The target was a PKD domain-containing protein from Natronorubrum.

Target sequence: MWTRRTFVGTAASTAALLAGCLGDDNGDEDDDATEDNNGYDPHLDEIDDYEPVDRTGESEITIQISPDSEPAFDPDAVMVDSNTEVTWRWSDSAGEIEPVEMHSPCQWTGSDGGTSHSWTFPFEGKYVIGYSSPTVEEVTGTMFVVDPDD

Starting minibinder sequence: SEKEERYYFRKFLRKYRKFIRKNKSSLSDEEYREKRKKFVRIYYKNLFGDFPYLEYFLEQLLQ

A model of the two together, with the target as the first chain:
Amino acid sequence: MWTRRTFVGTAASTAALLAGCLGDDNGDEDDDATEDNNGYDPHLDEIDDYEPVDRTGESEITIQISPDSEPAFDPDAVMVDSNTEVTWRWSDSAGEIEPVEMHSPCQWTGSDGGTSHSWTFPFEGKYVIGYSSPTVEEVTGTMFVVDPDD
Amino acid sequence: SEKEERYYFRKFLRKYRKFIRKNKSSLSDEEYREKRKKFVRIYYKNLFGDFPYLEYFLEQLLQ
């Protein structure tokens, strides 16, 4: 959960970097060897366990949700590059999607009505999305957002 | 956490530097500014959500 203090601190740090492009514009190309997550785990080591459908290289994808199907998400595990626009579509206007797990600092909160929703995810990590309605118990699908330069 | 913050900031900075290298010399100044605004807006929107003052802040930062 982001607080007002956390928001201000993070925004100020990002603003300083963007305004000055400090240090990193003098960047050493050898820093690629230090791109280890330094002990942080975005849960991308789970990719092989899920065998997700590979949609990397695409600028946008669509995931169809059919809650009476098995699996309900088509595909129910997908891999996309960072900054891919992802669109979920479903038929019941009383249905909604929301994040069940987000292994990233993303603040997306889900759909806001209708039968489709789109979002662009810049942060790599594992995301679990849930669909539910007044008549449908929650079903889920999994998405892995990966960095194309890694 | 500190590790999480470093992880995502480092990744963002690398992507931002790559964006600059790819686009700064190949686009007009106006096209470049618009693409940069879009790039940074996506990052901030995901990090901070759609707070009303966030758009004002981005406009001040990216003028």

Every structure and binding outcome described here came from a prediction, not a measurement.

## Step 1: Y43F

The starting design served as the first baseline. Its Tyr43, in helix 2, rested against target Phe123. The predicted consequence of Y43F was weakened binding. The variant could not be placed reliably on the target, so why removing the hydroxyl mattered was unclear.

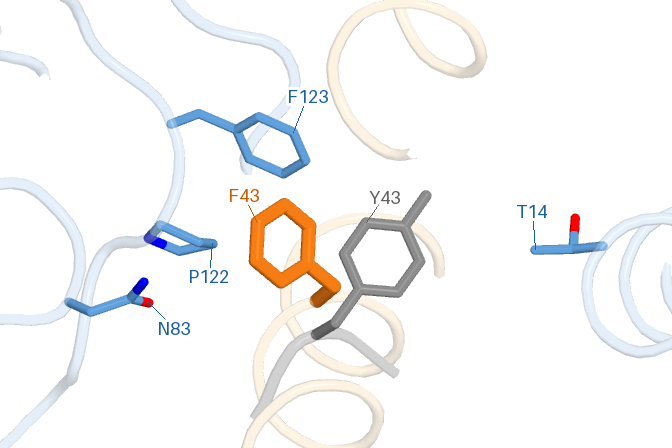
Y43F, with the old side chain in gray, the new one in orange, and target Thr14, Asn83, Pro122 and Phe123 in blue. The close-ups each come from a single predicted structure, whose polar contacts are dashed; the text follows the consensus of the predictions, so the two can differ.

## Step 2: R21V

Binder Arg21, in helix 1, had no consistent target contact. For R21V, the computed verdict was unfavorable. No dependable binding mode emerged to explain this, though valine's low helix propensity may have contributed.

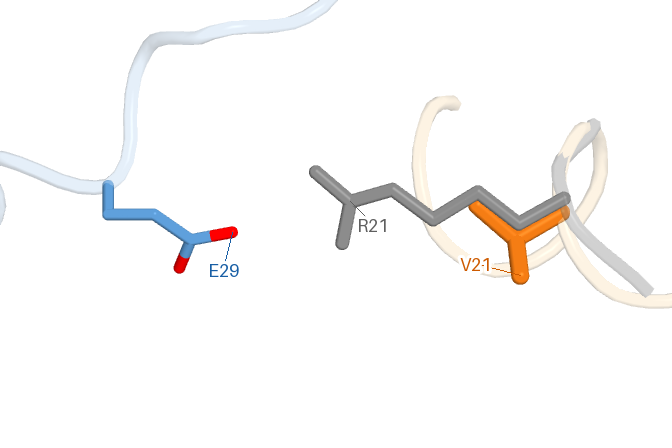
R21V, shown with target Glu29.

## Step 3: Y7D, R14M and Y53S

In binder helix 1, Tyr7 touched target Asn37 and Tyr40 and hydrogen-bonded to Glu124, while Arg14 formed a salt bridge with target Glu35. Tyr53, in binder helix 3, had no regular partner.

This variant was expected to bind more weakly than the baseline. Its placement was uncertain. An aspartate near target Glu124 could have been repelled, but the mutations' effects could not be separated.

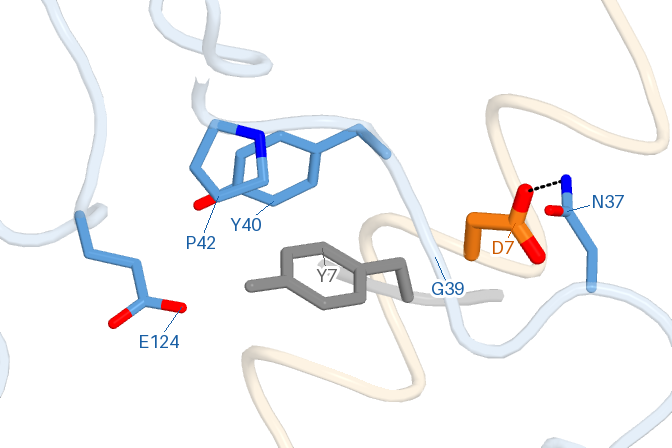
Y7D, shown with target Asn37, Tyr40 and Glu124.

## Step 4: K18R and Y43F

Binder Lys18, in helix 1, only grazed target Asp149, while binder Tyr43 lay against target Phe123. With K18R and Y43F introduced, predicted affinity fell. The complex was poorly defined, and arginine was evidently not enough to offset Y43F.

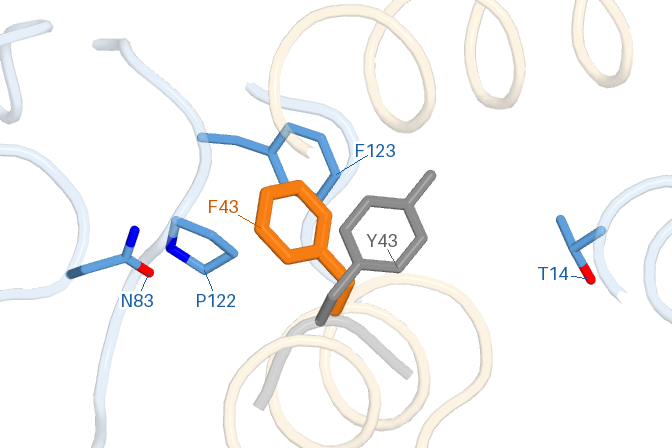
Y43F, shown with target Asn83, Pro122 and Phe123.

## Step 5: K18R, Y43F and Y53S

The same pair, near target Asp149 and Phe123, was joined by a mutation of binder Tyr53, which lacked a stable contact. The computed call was unfavorable. Again there was no trustworthy arrangement from which to read a cause.

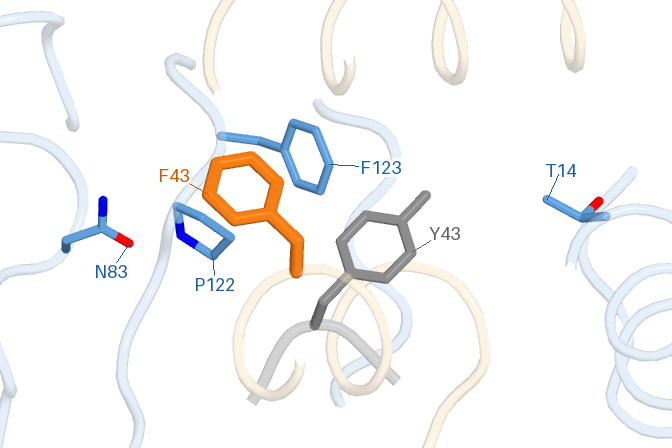
Y43F in the triple variant, with target Thr14, Asn83, Pro122 and Phe123.

## Step 6: L13A, K18G and N46Y

Binder Leu13 and Lys18, in helix 1, brushed target Leu17 and Asp149, respectively. Asn46, in binder helix 2, nestled among target Cys106, Trp119, Pro122 and Phe123. It hydrogen-bonded to Trp119 and the Thr120 backbone, and its own backbone paired with that of target Gln107.

These mutations weakened predicted binding and left the binder's position unresolved. Losing the asparagine's hydrogen bonds and putting flexible glycine into a helix were both plausible costs.

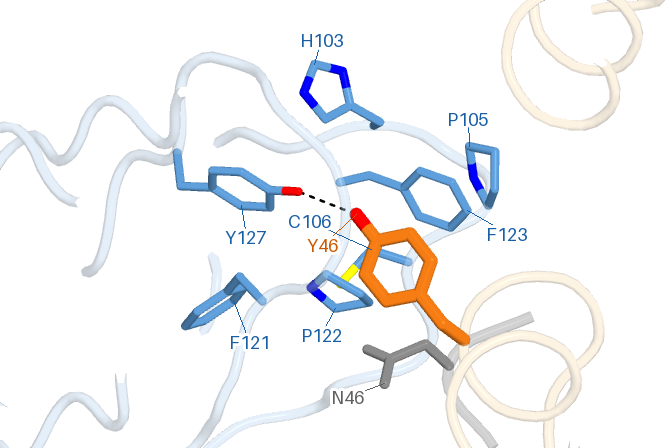
N46Y, shown with target Cys106, Pro122, Phe123 and Tyr127.

## Step 7: K18R, Y43F and D50R

Binder Asp50, in the loop after helix 2, had no persistent target contact. It was mutated alongside Lys18 and Tyr43, the neighbors of target Asp149 and Phe123. The predicted verdict was strongly favorable, and this variant became the baseline.

The binder shifted, and its Arg18 formed salt bridges with target Asp147, Asp149 and Asp150. Binder Phe43 met target Pro122 and Phe123, while binder Arg50 lay along target Pro105 and Gln107 and hydrogen-bonded to the Pro105 backbone. Binder Lys15 and Lys22 gained salt bridges to target Glu124 and Asp149, respectively, although binder Tyr7 let go of Glu124.

Only D50R distinguished this variant from step 4, so it made the difference in this background. Its long side chain probably anchored the loop in an arrangement that also suited Arg18 and Phe43.

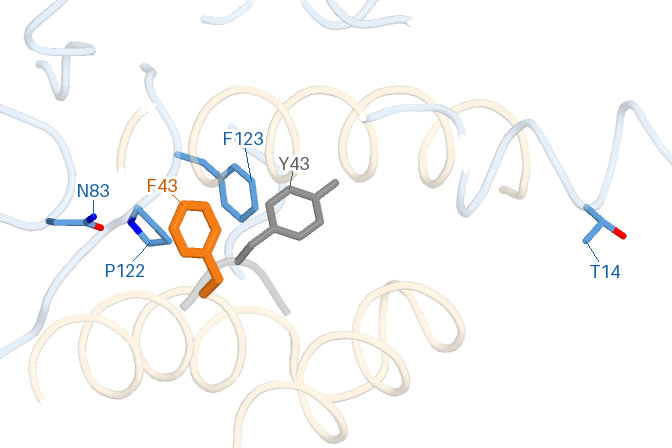
Y43F, with target Thr14, Asn83, Pro122 and Phe123 drawn.

## Step 8: E4S and F9K

In binder helix 1, Glu4 touched target Tyr40 and made a backbone hydrogen bond with it, whereas Phe9 had no lasting contact. The variant was expected to bind much more weakly than the baseline.

Binder Ser4 merely skimmed target Asn38, Lys9 found no partner, and the repositioned binder lost its Tyr7 contact with target Tyr40 and its Lys15 salt bridge to target Glu124. Either mutation could have loosened helix 1's hold.

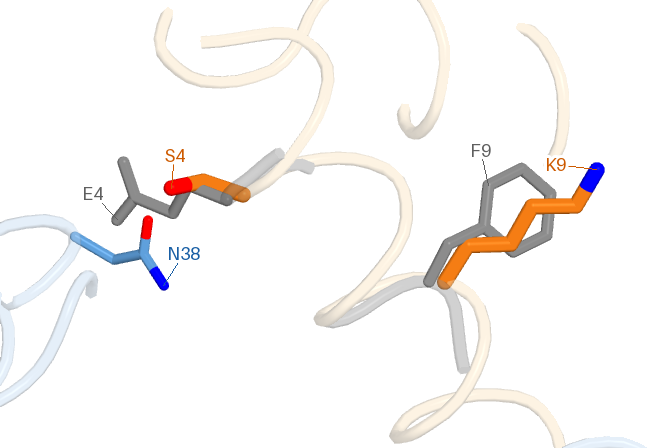
E4S and F9K with target Asn38, the old binder superimposed on the new pose.

## Step 9: Y7W, L13H and R50Q

Binder Tyr7 leaned on target Tyr40, binder Leu13 had no regular contact, and binder Arg50 engaged target Pro105 and Gln107. With these mutations, predicted affinity fell sharply. No reliable complex was obtained. Losing Arg50 was a reasonable suspect, but its effect was not isolated.

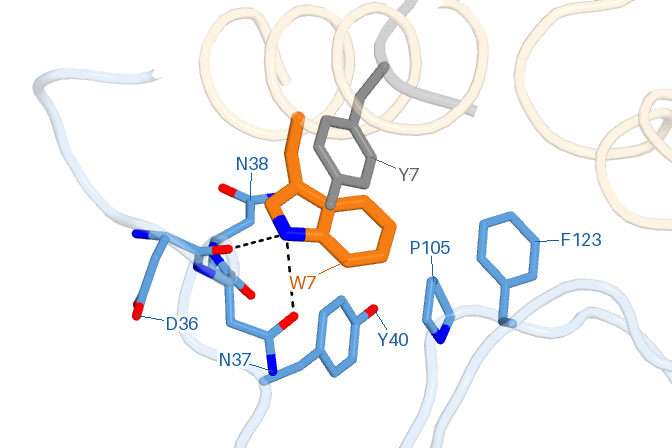
Y7W, shown with target Asn37, Tyr40, Pro105 and Phe123.

## Step 10: K22M and I42L

Lys22, in binder helix 1, paired with target Asp149, and Ile42, in binder helix 2, fitted against target Asn83, Thr120 and Pro122. The computed call was strongly unfavorable. The variant had no well-defined position, and the lost charge, the altered side-chain branching or both might have been responsible.

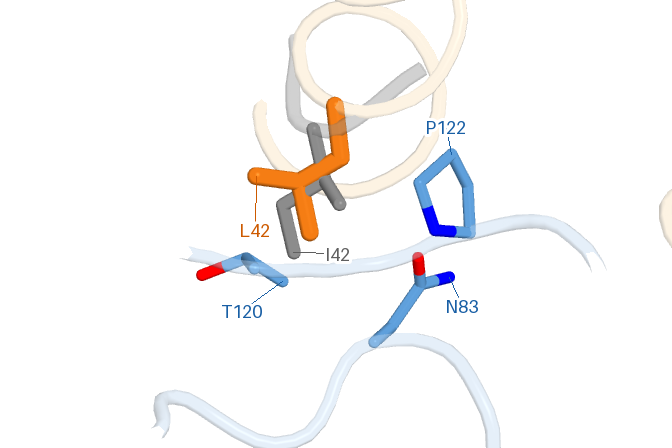
I42L, shown with target Asn83, Thr120 and Pro122.

## Step 11: F48I

Phe48, in the binder's loop, rested on target Gln107. The predicted consequence of F48I was strengthened binding, and the mutation joined the baseline.

Ile48 scarcely reached Gln107, but binder Lys11 gained contact with target Phe123, and binder Leu47 with target Pro105. The smaller side chain may have let other residues settle closer.

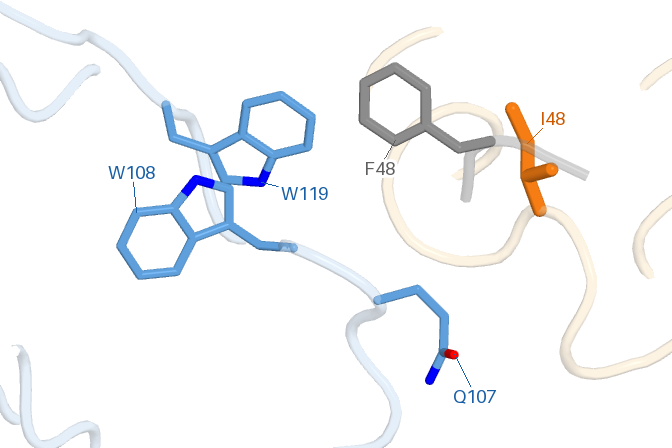
F48I, shown with target Gln107, Trp108 and Trp119.

## Step 12: K45N

Binder Lys45, in helix 2, lay against target Trp119. For K45N, the computed verdict was neutral, and the baseline was unchanged. Asparagine kept the contact, which suggested that it did not require a positive charge.

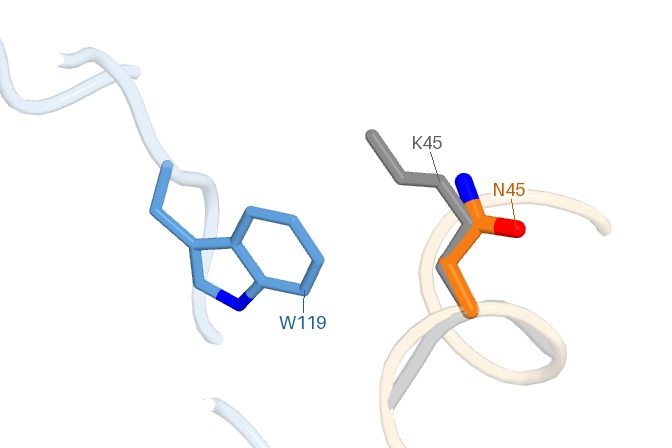
K45N with target Trp119, the old binder superimposed on the new pose.

## Step 13: K3Y, R10S and R18N

Along binder helix 1, Lys3 touched target Asp32, Arg10 formed a salt bridge with target Asp25, and Arg18 paired with target Asp147 and Asp149. Binding was expected to be far weaker than the baseline's.

Binder Tyr3 reached target Tyr40, but Ser10 and Asn18 found no stable partners. Stripping positive charges that faced acidic target residues was the likely collective cause.

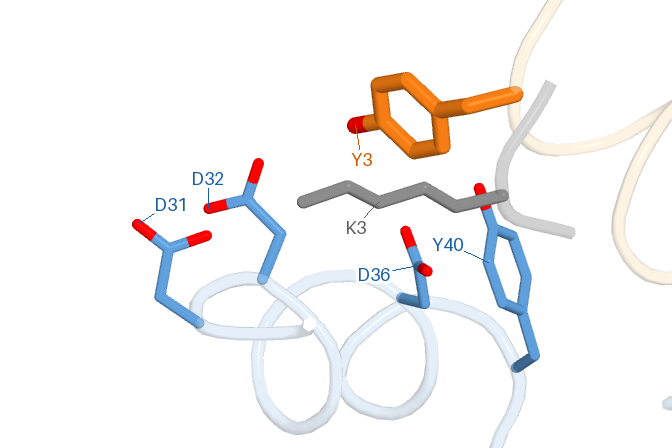
K3Y, shown with target Asp31, Asp32, Asp36 and Tyr40.

## Step 14: R18K, F43Y and N46Y

Binder Arg18 and Phe43, which engaged the target's acidic tail and its Pro122 and Phe123, reverted to their starting identities. Binder Asn46, hydrogen-bonded to target Trp119 and Thr120, became tyrosine. Modelled affinity fell steeply. Without a credible structure, the loss could not be traced to any one mutation.

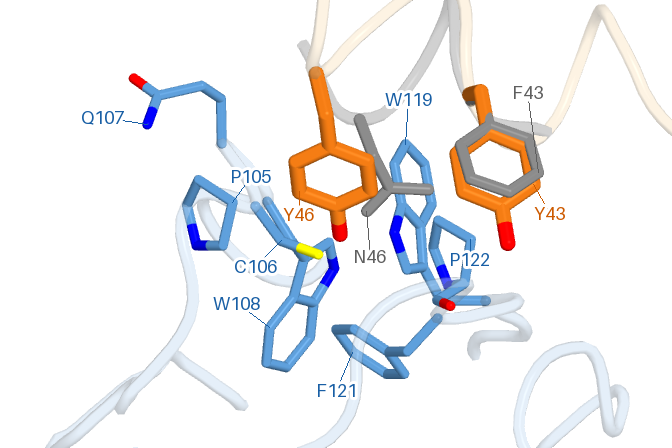
N46Y and F43Y with target Pro105, Gln107, Trp119 and Pro122, the variant superimposed on the earlier design's pose.

## Step 15: K3H and F57M

Binder Lys3 touched target Asp32, while Phe57, in binder helix 3, had no consistent contact. The computed call was unfavorable.

The new histidine and methionine only brushed target Tyr40 and Leu18, respectively. The binder also moved and lost its Lys22 salt bridge to target Asp149, which may have contributed.

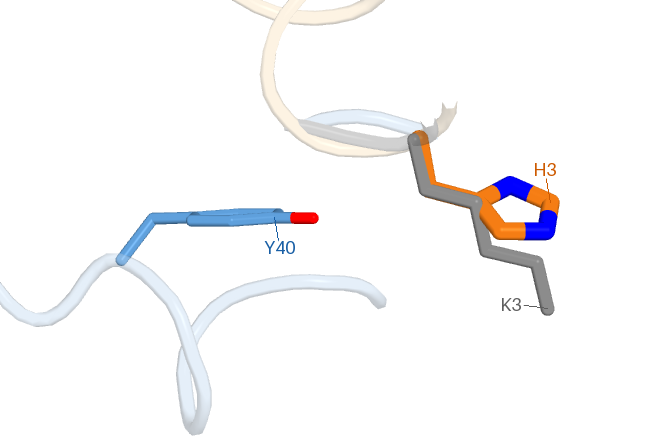
K3H with target Tyr40, the old binder superimposed on the new pose.

## Step 16: K45N and E55V

Binder Lys45 touched target Trp119, and Glu55, in binder helix 3, had no regular target partner. Together, K45N and E55V strengthened predicted binding, and both entered the baseline.

Asn45 stayed against Trp119, and Val55 made no lasting contact. Since K45N alone had been neutral, the gain pointed to E55V, by itself or in concert with Asn45. The contacts did not explain it, though removing a negative charge might have eased repulsion from this acidic target.

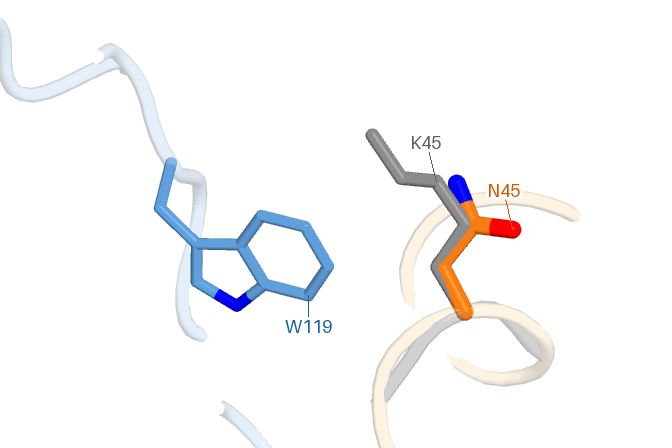
K45N in the double variant with target Trp119, the old binder overlaid on the new pose.

## Step 17: N46Y

Binder Asn46, still hydrogen-bonded to target Trp119 and the Thr120 backbone, was now mutated alone. The predicted verdict was strongly unfavorable.

Tyrosine touched target Pro105, Cys106, Phe121, Pro122 and Phe123, kept the backbone bond to Gln107 and hydrogen-bonded to Tyr127. However, the bonds to Trp119 and Thr120 disappeared, as did binder Arg50's bond to target Pro105. Broader packing apparently could not replace a compact polar fit.

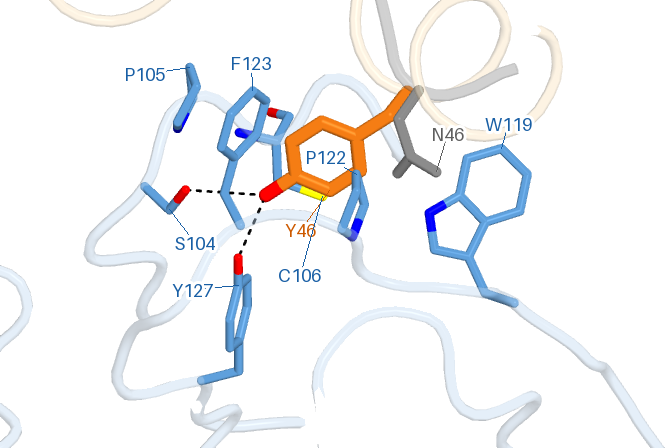
N46Y, shown with target Pro105, Trp119, Phe123 and Tyr127.

## Step 18: F57Y

In this baseline, binder Phe57 rested on target Thr14 and Leu18. F57Y was expected to bind on par with the baseline and was not kept. Tyrosine retained only the Thr14 contact, suggesting some tolerance at this site.

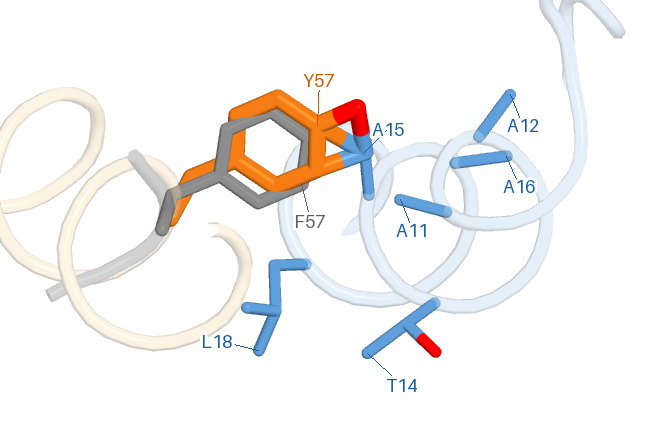
F57Y, shown with target Thr14, Ala15 and Leu18.

## Step 19: R6E, F43V and N45L

Arg6, in binder helix 1, lacked a stable contact. Binder Phe43 covered target Pro122 and Phe123, and binder Asn45 touched target Trp119. With these mutations, predicted affinity fell.

Binder Glu6 reached target Leu22, and Val43 and Leu45 kept their predecessors' partners. However, binder Lys22 lost target Asp149, and binder Ile42 lost target Asn83. Added negative charge or altered helix 2 packing could have caused the shift.

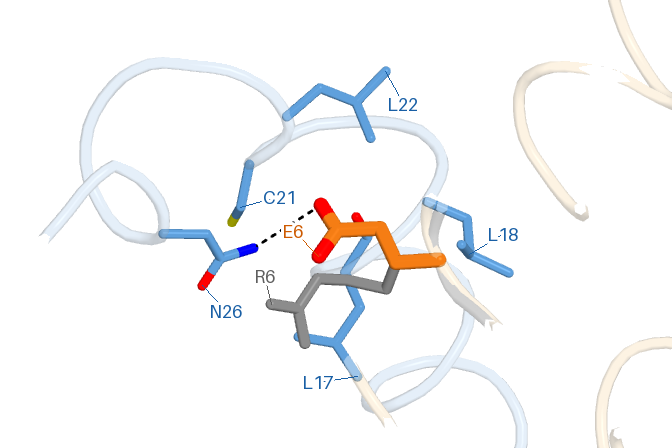
R6E with target Leu18, Cys21 and Leu22, the old binder superimposed on the new pose.

## The resulting design

The best design came from step 16 and carried K18R, Y43F, K45N, F48I, D50R and E55V. It was predicted to bind far better than the start, with a confidently modelled interface.

Final sequence: SEKEERYYFRKFLRKYRRFIRKNKSSLSDEEYREKRKKFVRIFYNNLIGRFPYLVYFLEQLLQ

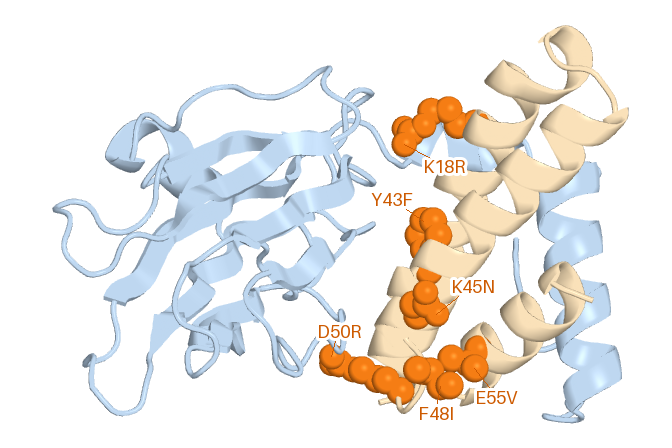
The final complex, with the target in pale blue, the binder in pale orange and the side chains that differ from the start as orange spheres.

## What the predictions favored

The predictions favored positive side chains along binder helix 1, with Lys11 and Lys15 facing target Glu124, and Arg18 and Lys22 facing the target's acidic tail around Asp149. Earlier in that helix, Glu4 and the aromatic Tyr7 and Tyr8 gathered around target Tyr40.

On binder helix 2, they favored hydrophobic Ile42, Phe43 and Leu47 over the target's Pro105, Pro122 and Phe123 patch, with a small polar Asn46 bonding to target Trp119 and Thr120. In the following binder loop, they preferred isoleucine to phenylalanine at 48, and an arginine at 50 that reached the target's Pro105 backbone.

They argued against tyrosine at binder position 46, against Y43F without Arg50, and against combinations that removed helix 1's salt bridges or its hold on target Tyr40.